# Tuning a nanobody against a guanylate cyclase domain-containing protein

The target is a guanylate cyclase domain-containing protein from Bacteroidota.

Target sequence: MKYQKRICCFIDILGFKKHIDETVNDNGEENIKKIESIKHILKLTKKITNDLGFSKSKVITYFSDSIVISYKYDEPSQLFYTILDLLYVSFELANKGYLTRGGVSVGKLVHSSKYIFGPALVEAYDLESKKAKFPRIIVSEEVIKIGVTHRKDFHSEKDESEYLMNILTLDDDGYYFIDYITKASSEFDDLEYDLFYYIQNIKKSFFTNYKNETLDVKEKLDWLKIKLNNHIKQIQENVKNPVFDSEIRDLYSSLTNVK

Starting nanobody, numbered sequentially rather than by an antibody scheme: QVQLQESGGGLVQAGGSLRLSCAASGSTSIIHAMGWYRQAPGKEREFVAGITSSGRTSYADSVKGRFTISRDNDTVYLQMNSLKPEDTAVYYCAAFPSIAASPSEYKPYWGQGTQVTVSS

Computed backbone of the complex, before any changes:
């Protein structure tokens, strides 16, 4: 059993621990309805990851509220396909009412159906647990540089970097993150309508009871609120372009900020 | 890195028809809407017709019922019927990124233009 150098993605579903804690009361009695809710989340997660793009080297491990996905680091443009996969995971879970937090590392890893261990896993976990802070999957400049180095032959460094930045956004604290909030356009079939309903679904899922949330949850949601409101403002300016008909312009004029 | 090439312009008599074409090349996956603008001598460039990636169309009032915009992959067409001398202008193809794009990224790509002249 040998280490391989792999891209390692550690992803945590936020709020899952609370759902687990609610399945058994202090007397050890089971809540069947809440157990079924957990099964639904786990089935949803597997369905989403079954819809990910093809890669021969992809390995996935599920553990409670965590997903670990890894790939050989040096397959052509593999980091780009990795961040596309992570965008899809983040987007689909957010659209179903679940936020994710995570980290992406490159390093030594054993990852098979039976075993997962190595420095890359420890690093990805530390990024998720200690550095991400908000509902985002973070990627370092060093990981980005490695991905650009192992690009497809017909891509320049500039082109590969642009492809990555179509999904990644530099956050205020200097980490790049997979921007499921503002850069999910590639996931939509009917961009103008699907984008509107995606934003509305995020507002419903996470901000209906926002005022009643604990301080810790509010801090995470404040990060999301700021980014979503900036995005709404930008879309409302862009949709003024006369190439859009009045139906689309009216649709987005009805879109309100999160308060 | 989007390049737009217009074709199909020329001289036509009033009441006649022309069909303009615009082929996009380069990084065309970023294009989410295309359209036509025109500029007559001494006038500002004005919107003529637009089409989104989902197939939704829009028209300036001055051309409704006479012009039809259509799209086939990365090529957009403008069928111009019942042409009037007032339609005389340089016609420019434009392409736009997603409405979700940031302010620095949401800007048009322009073609070089094609002359349409409608004689009386």
């Amino acid at each position: 059993m040998k280490y391989q150098k792999r891209i390692c993605c550690f992803i945590d579903i936020l709020g899952f621990k609370k759902h687990i804690d609610e399945t058994v009361n202090d007397n050890g009695e089971e809540n069947i309805k809440k157990i079924e809710s957990i099964k639904h989340i786990l089935k949803l997660t597997k369905k989403i990851t079954n819809d990910l793009g093809f890669s021969k080297s992809k390995v996935i491990t599920y553990f409670s509220d965590s997903i670990v996905i890894s790939y050989k680091y040096d397959e052509p443009s593999q980091l780009f396909y990795t961040i596309l996969d992570l965008l899809y995971v983040s987007f689909e879970l957010a659209n179903k009412g679940y936020l994710t937090r995570g980290g992406v590392s490159v390093g030594k890893l054993v990852h098979s159906s039976k075993y997962i261990f190595g420095p890359a896993l420890v690093e990805a976990y530390d990024l998720e647990s200690k550095k991400a802070k908000f509902p985002r999957i973070i990627v370092s400049e060093e990981v980005i540089k490695i991905g650009v180095t192992h690009r497809k032959d017909f891509h320049s460094e500039k082109d590969e970097s642009e492809y990555l930045m179509n999904i990644l956004t530099l956050d205020d604290d200097g980490y790049y993150f997979i921007d499921y909030i503002t850069k999910a356009s590639s996931e939509f079939d009917d961009l103008e309508y699907d984008l509107f309903y995606y934003i509305q679904n995020i507002k419903k899922s996470f901000f209906t009871n926002y005022k009643n949330e604990t301080l810790d949850v509010k801090e995470k949601l404040d990060w999301l609120k700021i980014k979503l409101n900036n995005h709404i403002k930008q879309i409302q300016e862009n949709v003024k372009n006369p190439v859009f008909d009045s139906e689309i312009r009216d649709l987005y004029s009805s879109l309100t900020n999160v308060k | 890195q989007v390049q737009l090439q217009e074709s199909g312009g020329g001289l036509v008599q009033a009441g006649g028809s022309l069909r303009l074409s615009c082929a996009a090349s380069g990084s065309t996956s970023i294009i989410h809407a295309m359209g036509w603008y025109r500029q007559a001598p001494g006038k500002e460039r004005e919107f003529v017709a637009g089409i989104t990636s989902s197939g939704r169309t829009s028209y300036a009032d001055s051309v409704k019922g006479r012009f039809t915009i259509s799209r086939d992959n990365d090529t957009v067409y403008l069928q111009m019927n019942s042409l009037k001398p007032e339609d005389t202008a340089v016609y420019y193809c434009a392409a736009f990124p997603s409405i979700a794009a940031s302010p620095s990224e949401y800007k048009p790509y322009w073609g070089q233009g094609t002359q349409v002249t409608v004689s009386s």

Every structure and outcome here is computed, and none comes from a binding measurement.

## 1. Ala33 to Pro, Ser54 to Arg, Ser98 to Asp and Ile99 to Tyr

The binder's Ala33 (CDR1) rests on target Val243, and Ser54 (CDR2) hydrogen-bonds to target Glu192. In CDR3, Ser98 grazes the surface, while Ile99 nestles among target Leu195, Ile235, Phe244 and Tyr252. Keep or toss, binding-wise?

Toss; predicted binding is far worse, with no reliable complex. Tyrosine may crowd that hydrophobic pocket, but any of the four substitutions could be responsible.

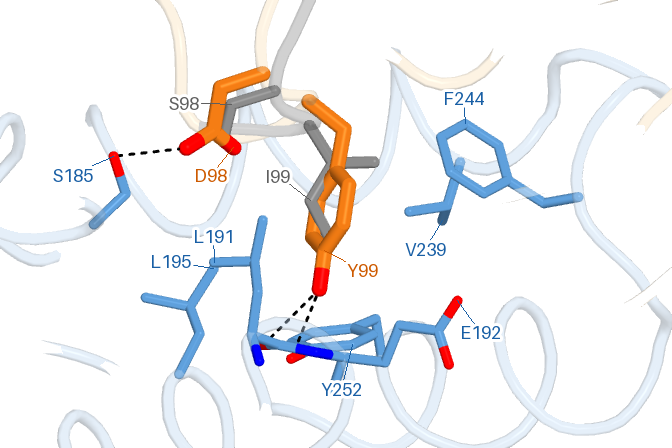
Ile99 to Tyr and Ser98 to Asp near target Leu195 and Phe244, with old side chains gray, new ones orange and target residues blue. Throughout, dashed lines are the polar contacts of just the one model drawn; the description keeps to bonds found in a majority of the models.

## 2. Ser54 to His, Arg56 to Lys, Thr57 to Leu and Phe96 to Met

Beside Ser54, the binder's Arg56 forms a salt bridge with target Asp190, and Thr57 brushes target Asp245. Phe96, in CDR3, leans on target Asn241 and Val243. How would these substitutions change the interaction?

They are predicted to weaken it greatly. No dependable pose emerges, so the contacts cannot identify a cause.

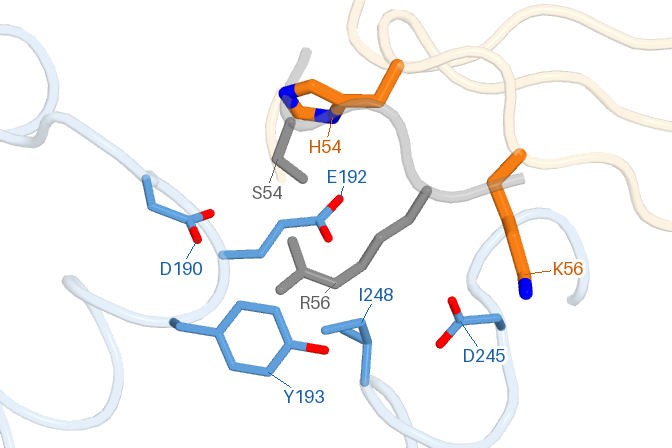
Arg56 to Lys and Ser54 to His near target Asp190, Glu192 and Tyr193.

## 3. Gly50 to Thr, Phe96 to Gln, Ile99 to Leu and Tyr106 to Leu

Alongside changes at Phe96 and Ile99, this variant replaces Gly50, which skims target Val243, and Tyr106, which lies against target Asn238 and hydrogen-bonds to Asn241. Can it be regarded as beneficial for engaging the target?

No, it is predicted to be highly detrimental, and docking becomes uncertain. Losing both aromatic rings may contribute.

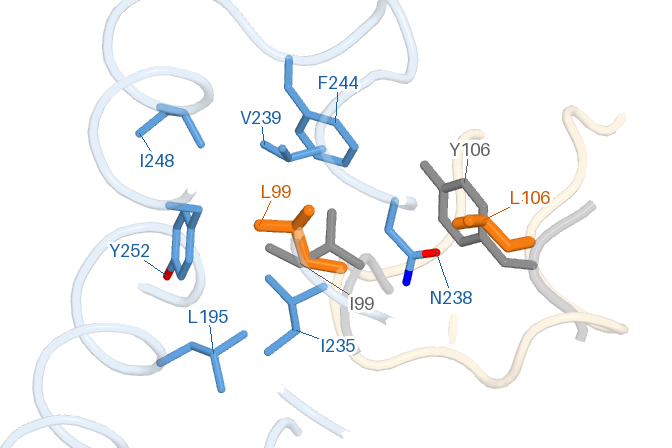
Ile99 to Leu and Tyr106 to Leu near target Ile235, Asn238 and Phe244.

## 4. Pro103 to Glu

The binder's Pro103, in CDR3, sits against target Gln234. Is glutamate one to keep or toss?

Keep; predicted binding improves, and this variant becomes the current lead. A hydrogen bond involving the backbone now links Glu103 to Gln234. Proline has no backbone NH and restricts loop shape, so its removal may matter more than the added charge.

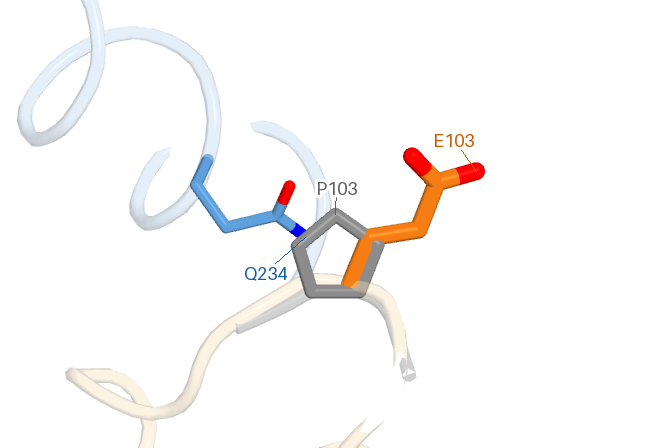
Pro103 to Glu beside target Gln234.

## 5. Ser53 to Arg

The binder's Ser53, in CDR2, has no consistent contact with the target. How would arginine change the interaction?

It likely wouldn't, by this prediction, and Ser53 stays. Arginine finds no stable partner either. Elsewhere, binder Ser98 loses a hydrogen bond to target Ser185 at little apparent cost.

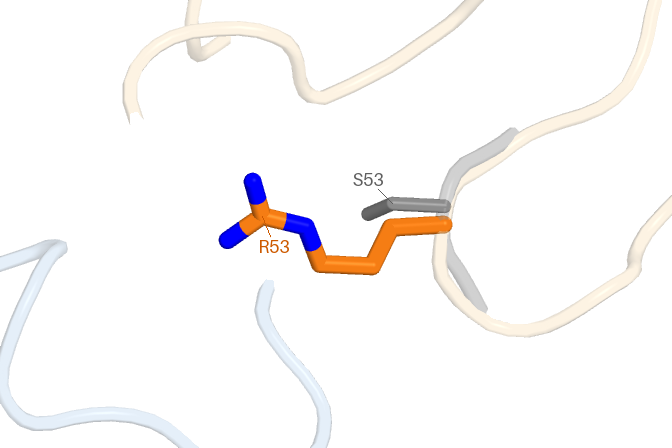
Ser53 to Arg, with no target residue close enough to draw.

## 6. Ala100 to Tyr and Tyr106 to His

The binder's Ala100 lightly touches target residues including Leu195, His231 and Ile235, while Tyr106 meets target Asn238 and Asn241. Is this pair beneficial?

No, it is expected to be very detrimental, with no credible pose. Ala100's enclosed position may leave little room for a ring, though His106 could also be at fault.

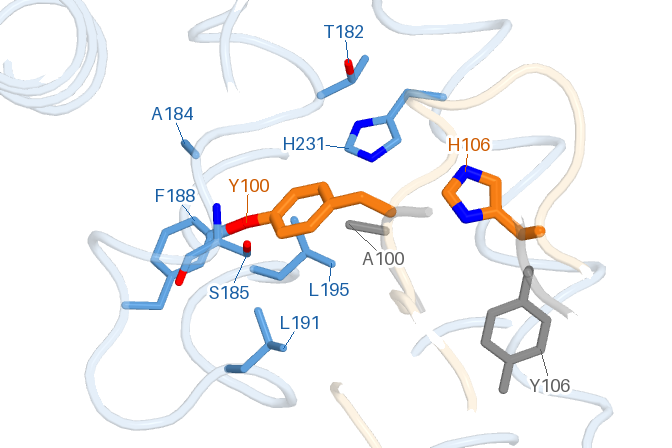
Ala100 to Tyr and Tyr106 to His, with target Ser185, Leu195 and His231.

## 7. Ala33 to Pro and Phe96 to Leu

In the current lead, Ala33 only grazes target Val243, and Phe96 covers target Asn241 and Val243. Keep or toss?

Keep; modelled binding improves, and both substitutions carry forward. Pro33 presses against Val243 and Phe244, while Leu96 retains Val243. Binder Ser54 gains a hydrogen bond to target Asp190, Ile99 trades target Leu195 for Leu191, and His32 leaves Leu191. A snugger hydrophobic fit is plausible, but neither substitution can take sole credit.

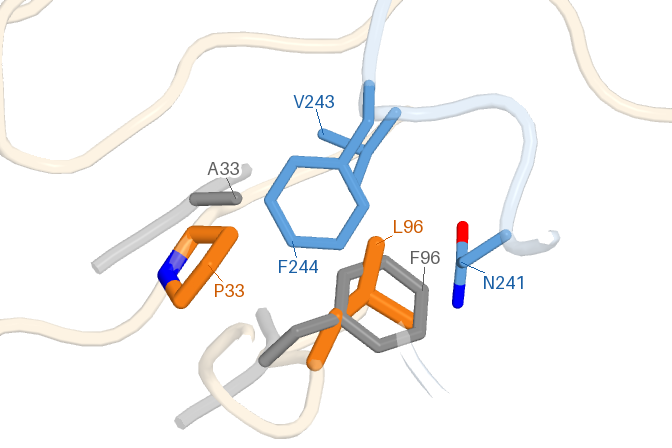
Phe96 to Leu and Ala33 to Pro against target Asn241, Val243 and Phe244.

## 8. Ser54 to Asp

The binder's Ser54 now hydrogen-bonds to both Asp190 and Glu192 on the target. What would aspartate do to the interaction?

It would weaken it, the model suggests, so Ser54 remains. Asp54 hydrogen-bonds to the backbone of target Leu191 but puts a negative charge beside two others. In this setting, repulsion probably outweighs the new bond.

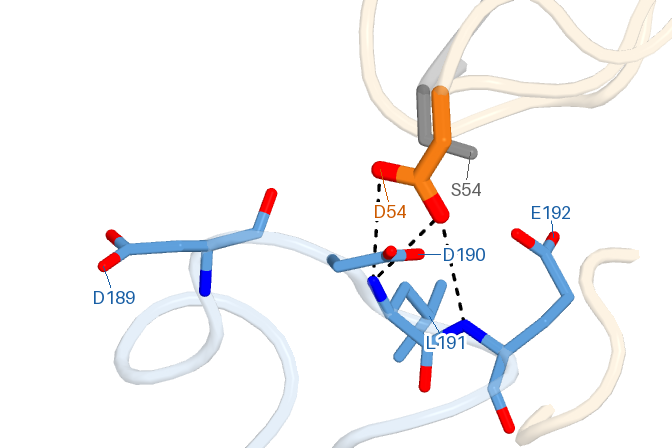
Ser54 to Asp beside target Asp190, Leu191 and Glu192.

## 9. Ile99 to Tyr and Glu103 to Pro

The binder's Ile99 is now surrounded by target Leu191, Glu192, Val239, Phe244 and Tyr252, while Glu103 just reaches target Gln234. Can these substitutions be considered beneficial?

No, they are predicted to be severely detrimental, leaving no trustworthy complex. The starting design docks with Pro103, so suspicion falls mainly on the bulky tyrosine.

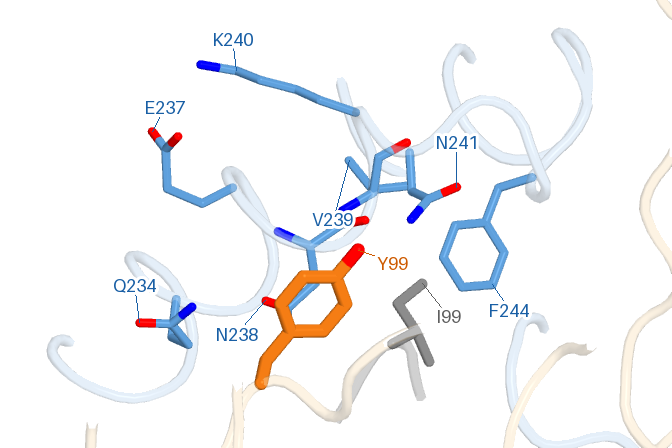
Ile99 to Tyr, overlaid on the earlier design's pose, near target Asn238, Val239 and Phe244.

## 10. Ser27 to Gly, Ser58 to Val, Ile99 to Glu and Tyr106 to Ile

The binder's Ser27 has no lasting target contact, whereas Ser58 hydrogen-bonds to the backbone of target Pro242 and Val243. Ile99 fills its pocket, and Tyr106 lies on target Asn238. Keep or toss?

Toss; computed binding falls sharply, and the pose is unresolved. Burying glutamate is generally costly and valine lacks serine's hydroxyl, so both are suspects.

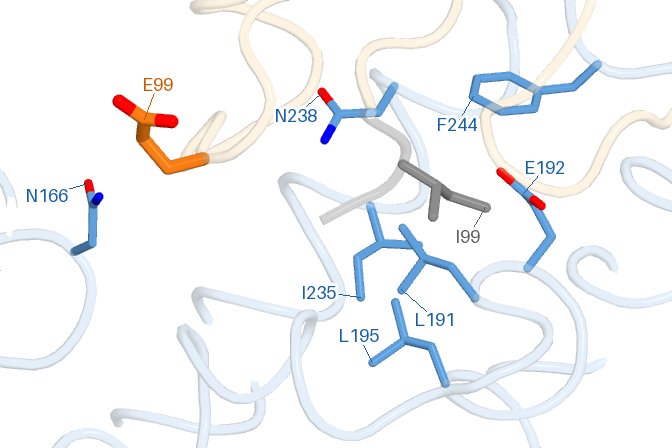
Ile99 to Glu, overlaid on the earlier design's pose, near target Leu191, Glu192 and Phe244.

## 11. Ser98 to Arg

The binder's Ser98 makes only glancing contact with target Leu191, Asn238 and Phe244. How would arginine affect the interaction?

It is predicted to weaken it greatly and is dropped. Arg98 hydrogen-bonds to target Ser185 and, through its backbone, to Asn238, while binder Ser54 loses its bond to target Asp190. These contacts do not explain so large a decline.

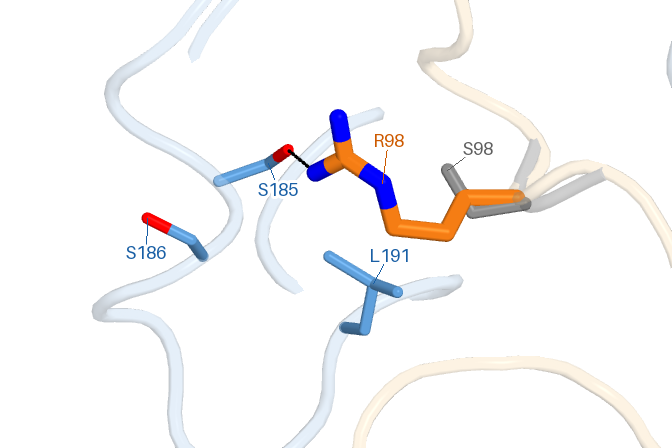
Ser98 to Arg near target Ser185, Ser186 and Leu191.

## 12. Ser54 to Gln and Ala100 to Pro

The binder's Ser54 bonds to target Asp190 and Glu192, and Ala100 brushes target Leu195, His231 and their neighbors. Does this pair benefit engagement?

No, it is strongly detrimental in the model. Gln54 touches Asp190 but makes neither hydrogen bond. Pro100 settles against target Leu191 and Leu195, while binder Ile99 exchanges Leu191 and Val239 for Leu195. The lost bonds, the shifted packing or both could be to blame.

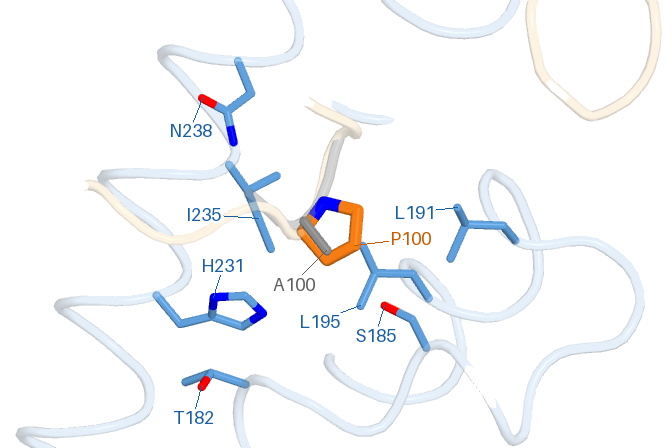
Ala100 to Pro among target Leu191, Leu195 and His231.

## 13. Ser102 to Pro

The binder's Ser102, in CDR3, skims target Gln234. Keep or toss?

Either; predicted binding is about the same, and the current lead stands. Proline makes similarly faint contact, suggesting that this side chain contributes little.

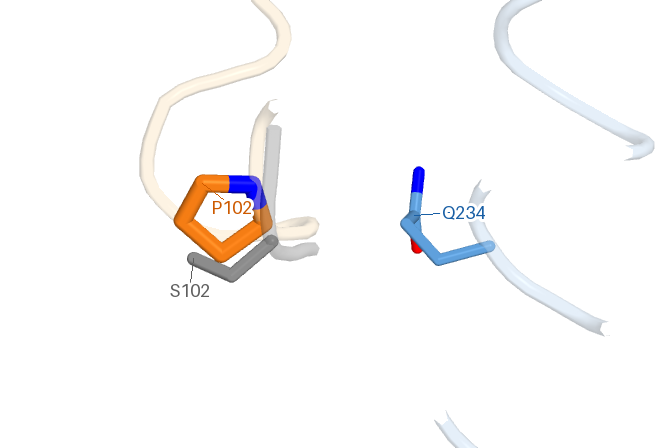
Ser102 to Pro beside target Gln234.

## 14. Ser53 to Arg, Ser54 to Asp, Tyr106 to Trp and Pro108 to Glu

The binder's Ser53 grazes target Leu191, Ser54 bonds to target Asp190 and Glu192, Tyr106 rests on target Asn238, and Pro108 has no regular partner. How would the interaction change?

It is expected to strengthen, and all four substitutions enter the current lead. Arg53 lies along Leu191 and hydrogen-bonds to the backbone of target Ser185 and Phe188. Asp54 bonds to the Leu191 backbone, still close to both acids. Trp106 hydrogen-bonds to Asn238, and Glu108 brushes target Asn241.

Individually, Arg53 makes no predicted difference in an earlier lead, and Asp54 hurts. Together, arginine's positive charge may offset the repulsion, although the gain could also come from CDR3.

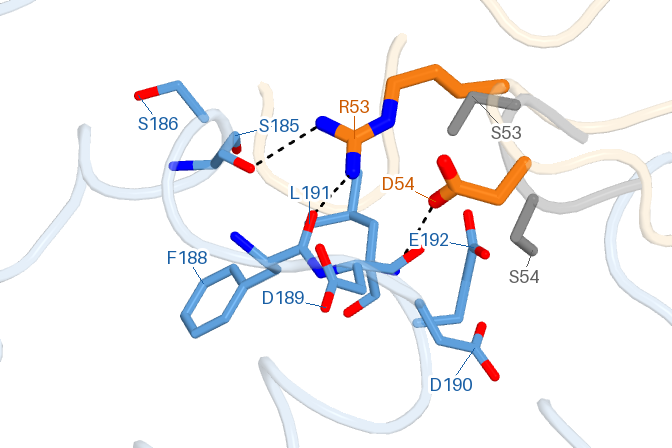
Ser54 to Asp and Ser53 to Arg near target Ser185, Phe188, Asp190, Leu191 and Glu192.

## 15. Ile51 to Phe and Ile99 to Asn

The binder's Ile51, in CDR2, scarcely meets target Val243, while Ile99 fills the pocket lined by target Leu191, Ile235, Val239 and Phe244. Can this variant count as beneficial?

No, it is predicted to be very damaging, with no convincing pose. Polar asparagine probably suits the pocket poorly, though Phe51 might also distort CDR2.

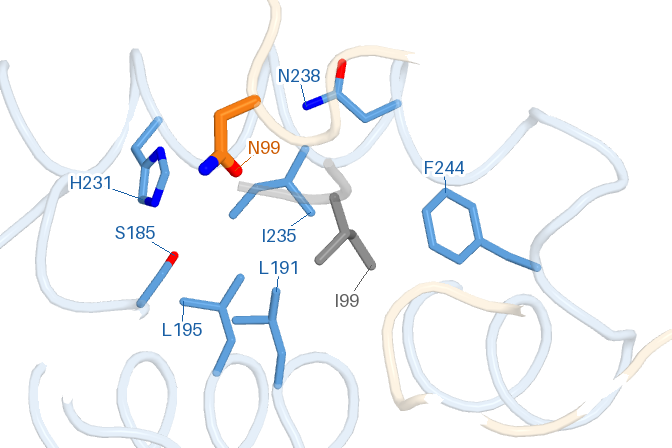
Ile99 to Asn, overlaid on the earlier design's pose, near target Leu191, Ile235 and Phe244.

## 16. Gly50 to Tyr and Ser58 to Asn

The binder's Gly50 lies near target Val243, and Ser58 bonds to the backbone of target Pro242 and Val243. Keep or toss?

Toss; predicted binding is much worse, and the binder cannot be placed reliably. Both replacements are larger and may crowd this target loop.

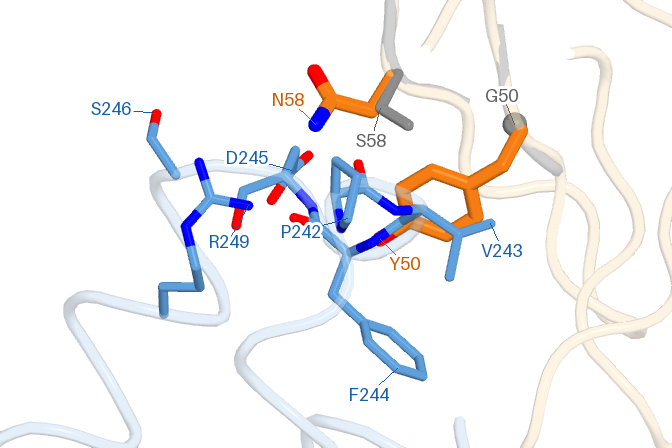
Ser58 to Asn and Gly50 to Tyr, overlaid on the earlier design's pose, near target Pro242, Val243 and Asp245.

## 17. Arg56 to Lys

The binder's Arg56 now lies against target Tyr193 and Ile248, without its original salt bridge. How would lysine change the interaction?

It likely wouldn't; computed binding is similar, and Arg56 stays. Lys56 preserves that packing and adds salt bridges to target Asp190 and Glu192. The cost of shedding water from those charges may cancel the benefit.

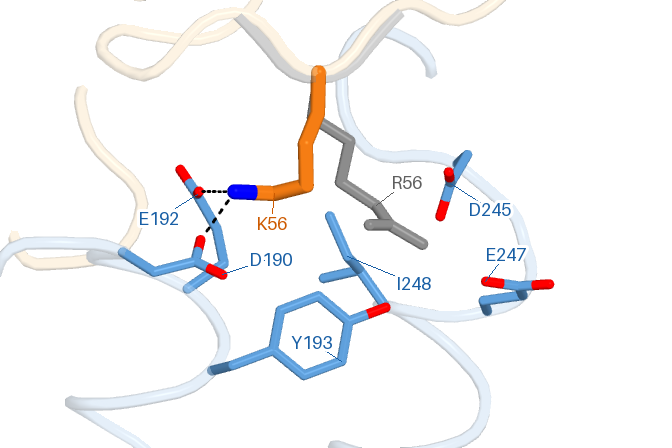
Arg56 to Lys near target Asp190, Glu192, Tyr193 and Ile248.

## What this target wants from a binder

The best design is variant 14, with a confidently modelled interface and far better predicted binding than the start. It carries Pro33, Arg53, Asp54, Leu96, Glu103, Trp106 and Glu108.

Final sequence: QVQLQESGGGLVQAGGSLRLSCAASGSTSIIHPMGWYRQAPGKEREFVAGITRDGRTSYADSVKGRFTISRDNDTVYLQMNSLKPEDTAVYYCAALPSIAASESEWKEYWGQGTQVTVSS

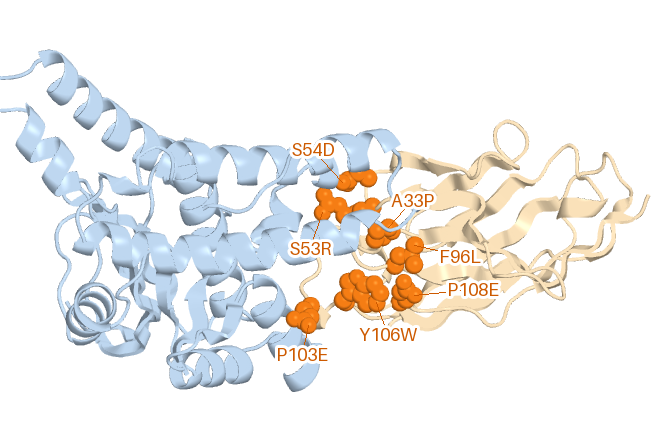
The final complex, with the target pale blue, the binder pale orange and side chains that differ from the start as orange spheres.

The predictions favor a hydrophobic anchor at binder position 99. Every variant replacing this isoleucine loses its pose, though always alongside other substitutions. Target Val243 and its neighbors suit the nonpolar Pro33, Phe47 and Leu96, with small residues at 50 and 58.

Hydrogen bonds surround this core: binder Ser58 and Arg53 grip the target backbone, while Trp106 and the CDR3 backbone meet target Asn238. Position 56 accepts either arginine or lysine, and 103 prefers glutamate to proline.

The models argue against arginine at 98 and, less directly, against bulk at 100 or large or polar residues at 99. Beside target Asp190 and Glu192, they disfavor adding Asp54 alone, accepting it only in the combination that includes Arg53.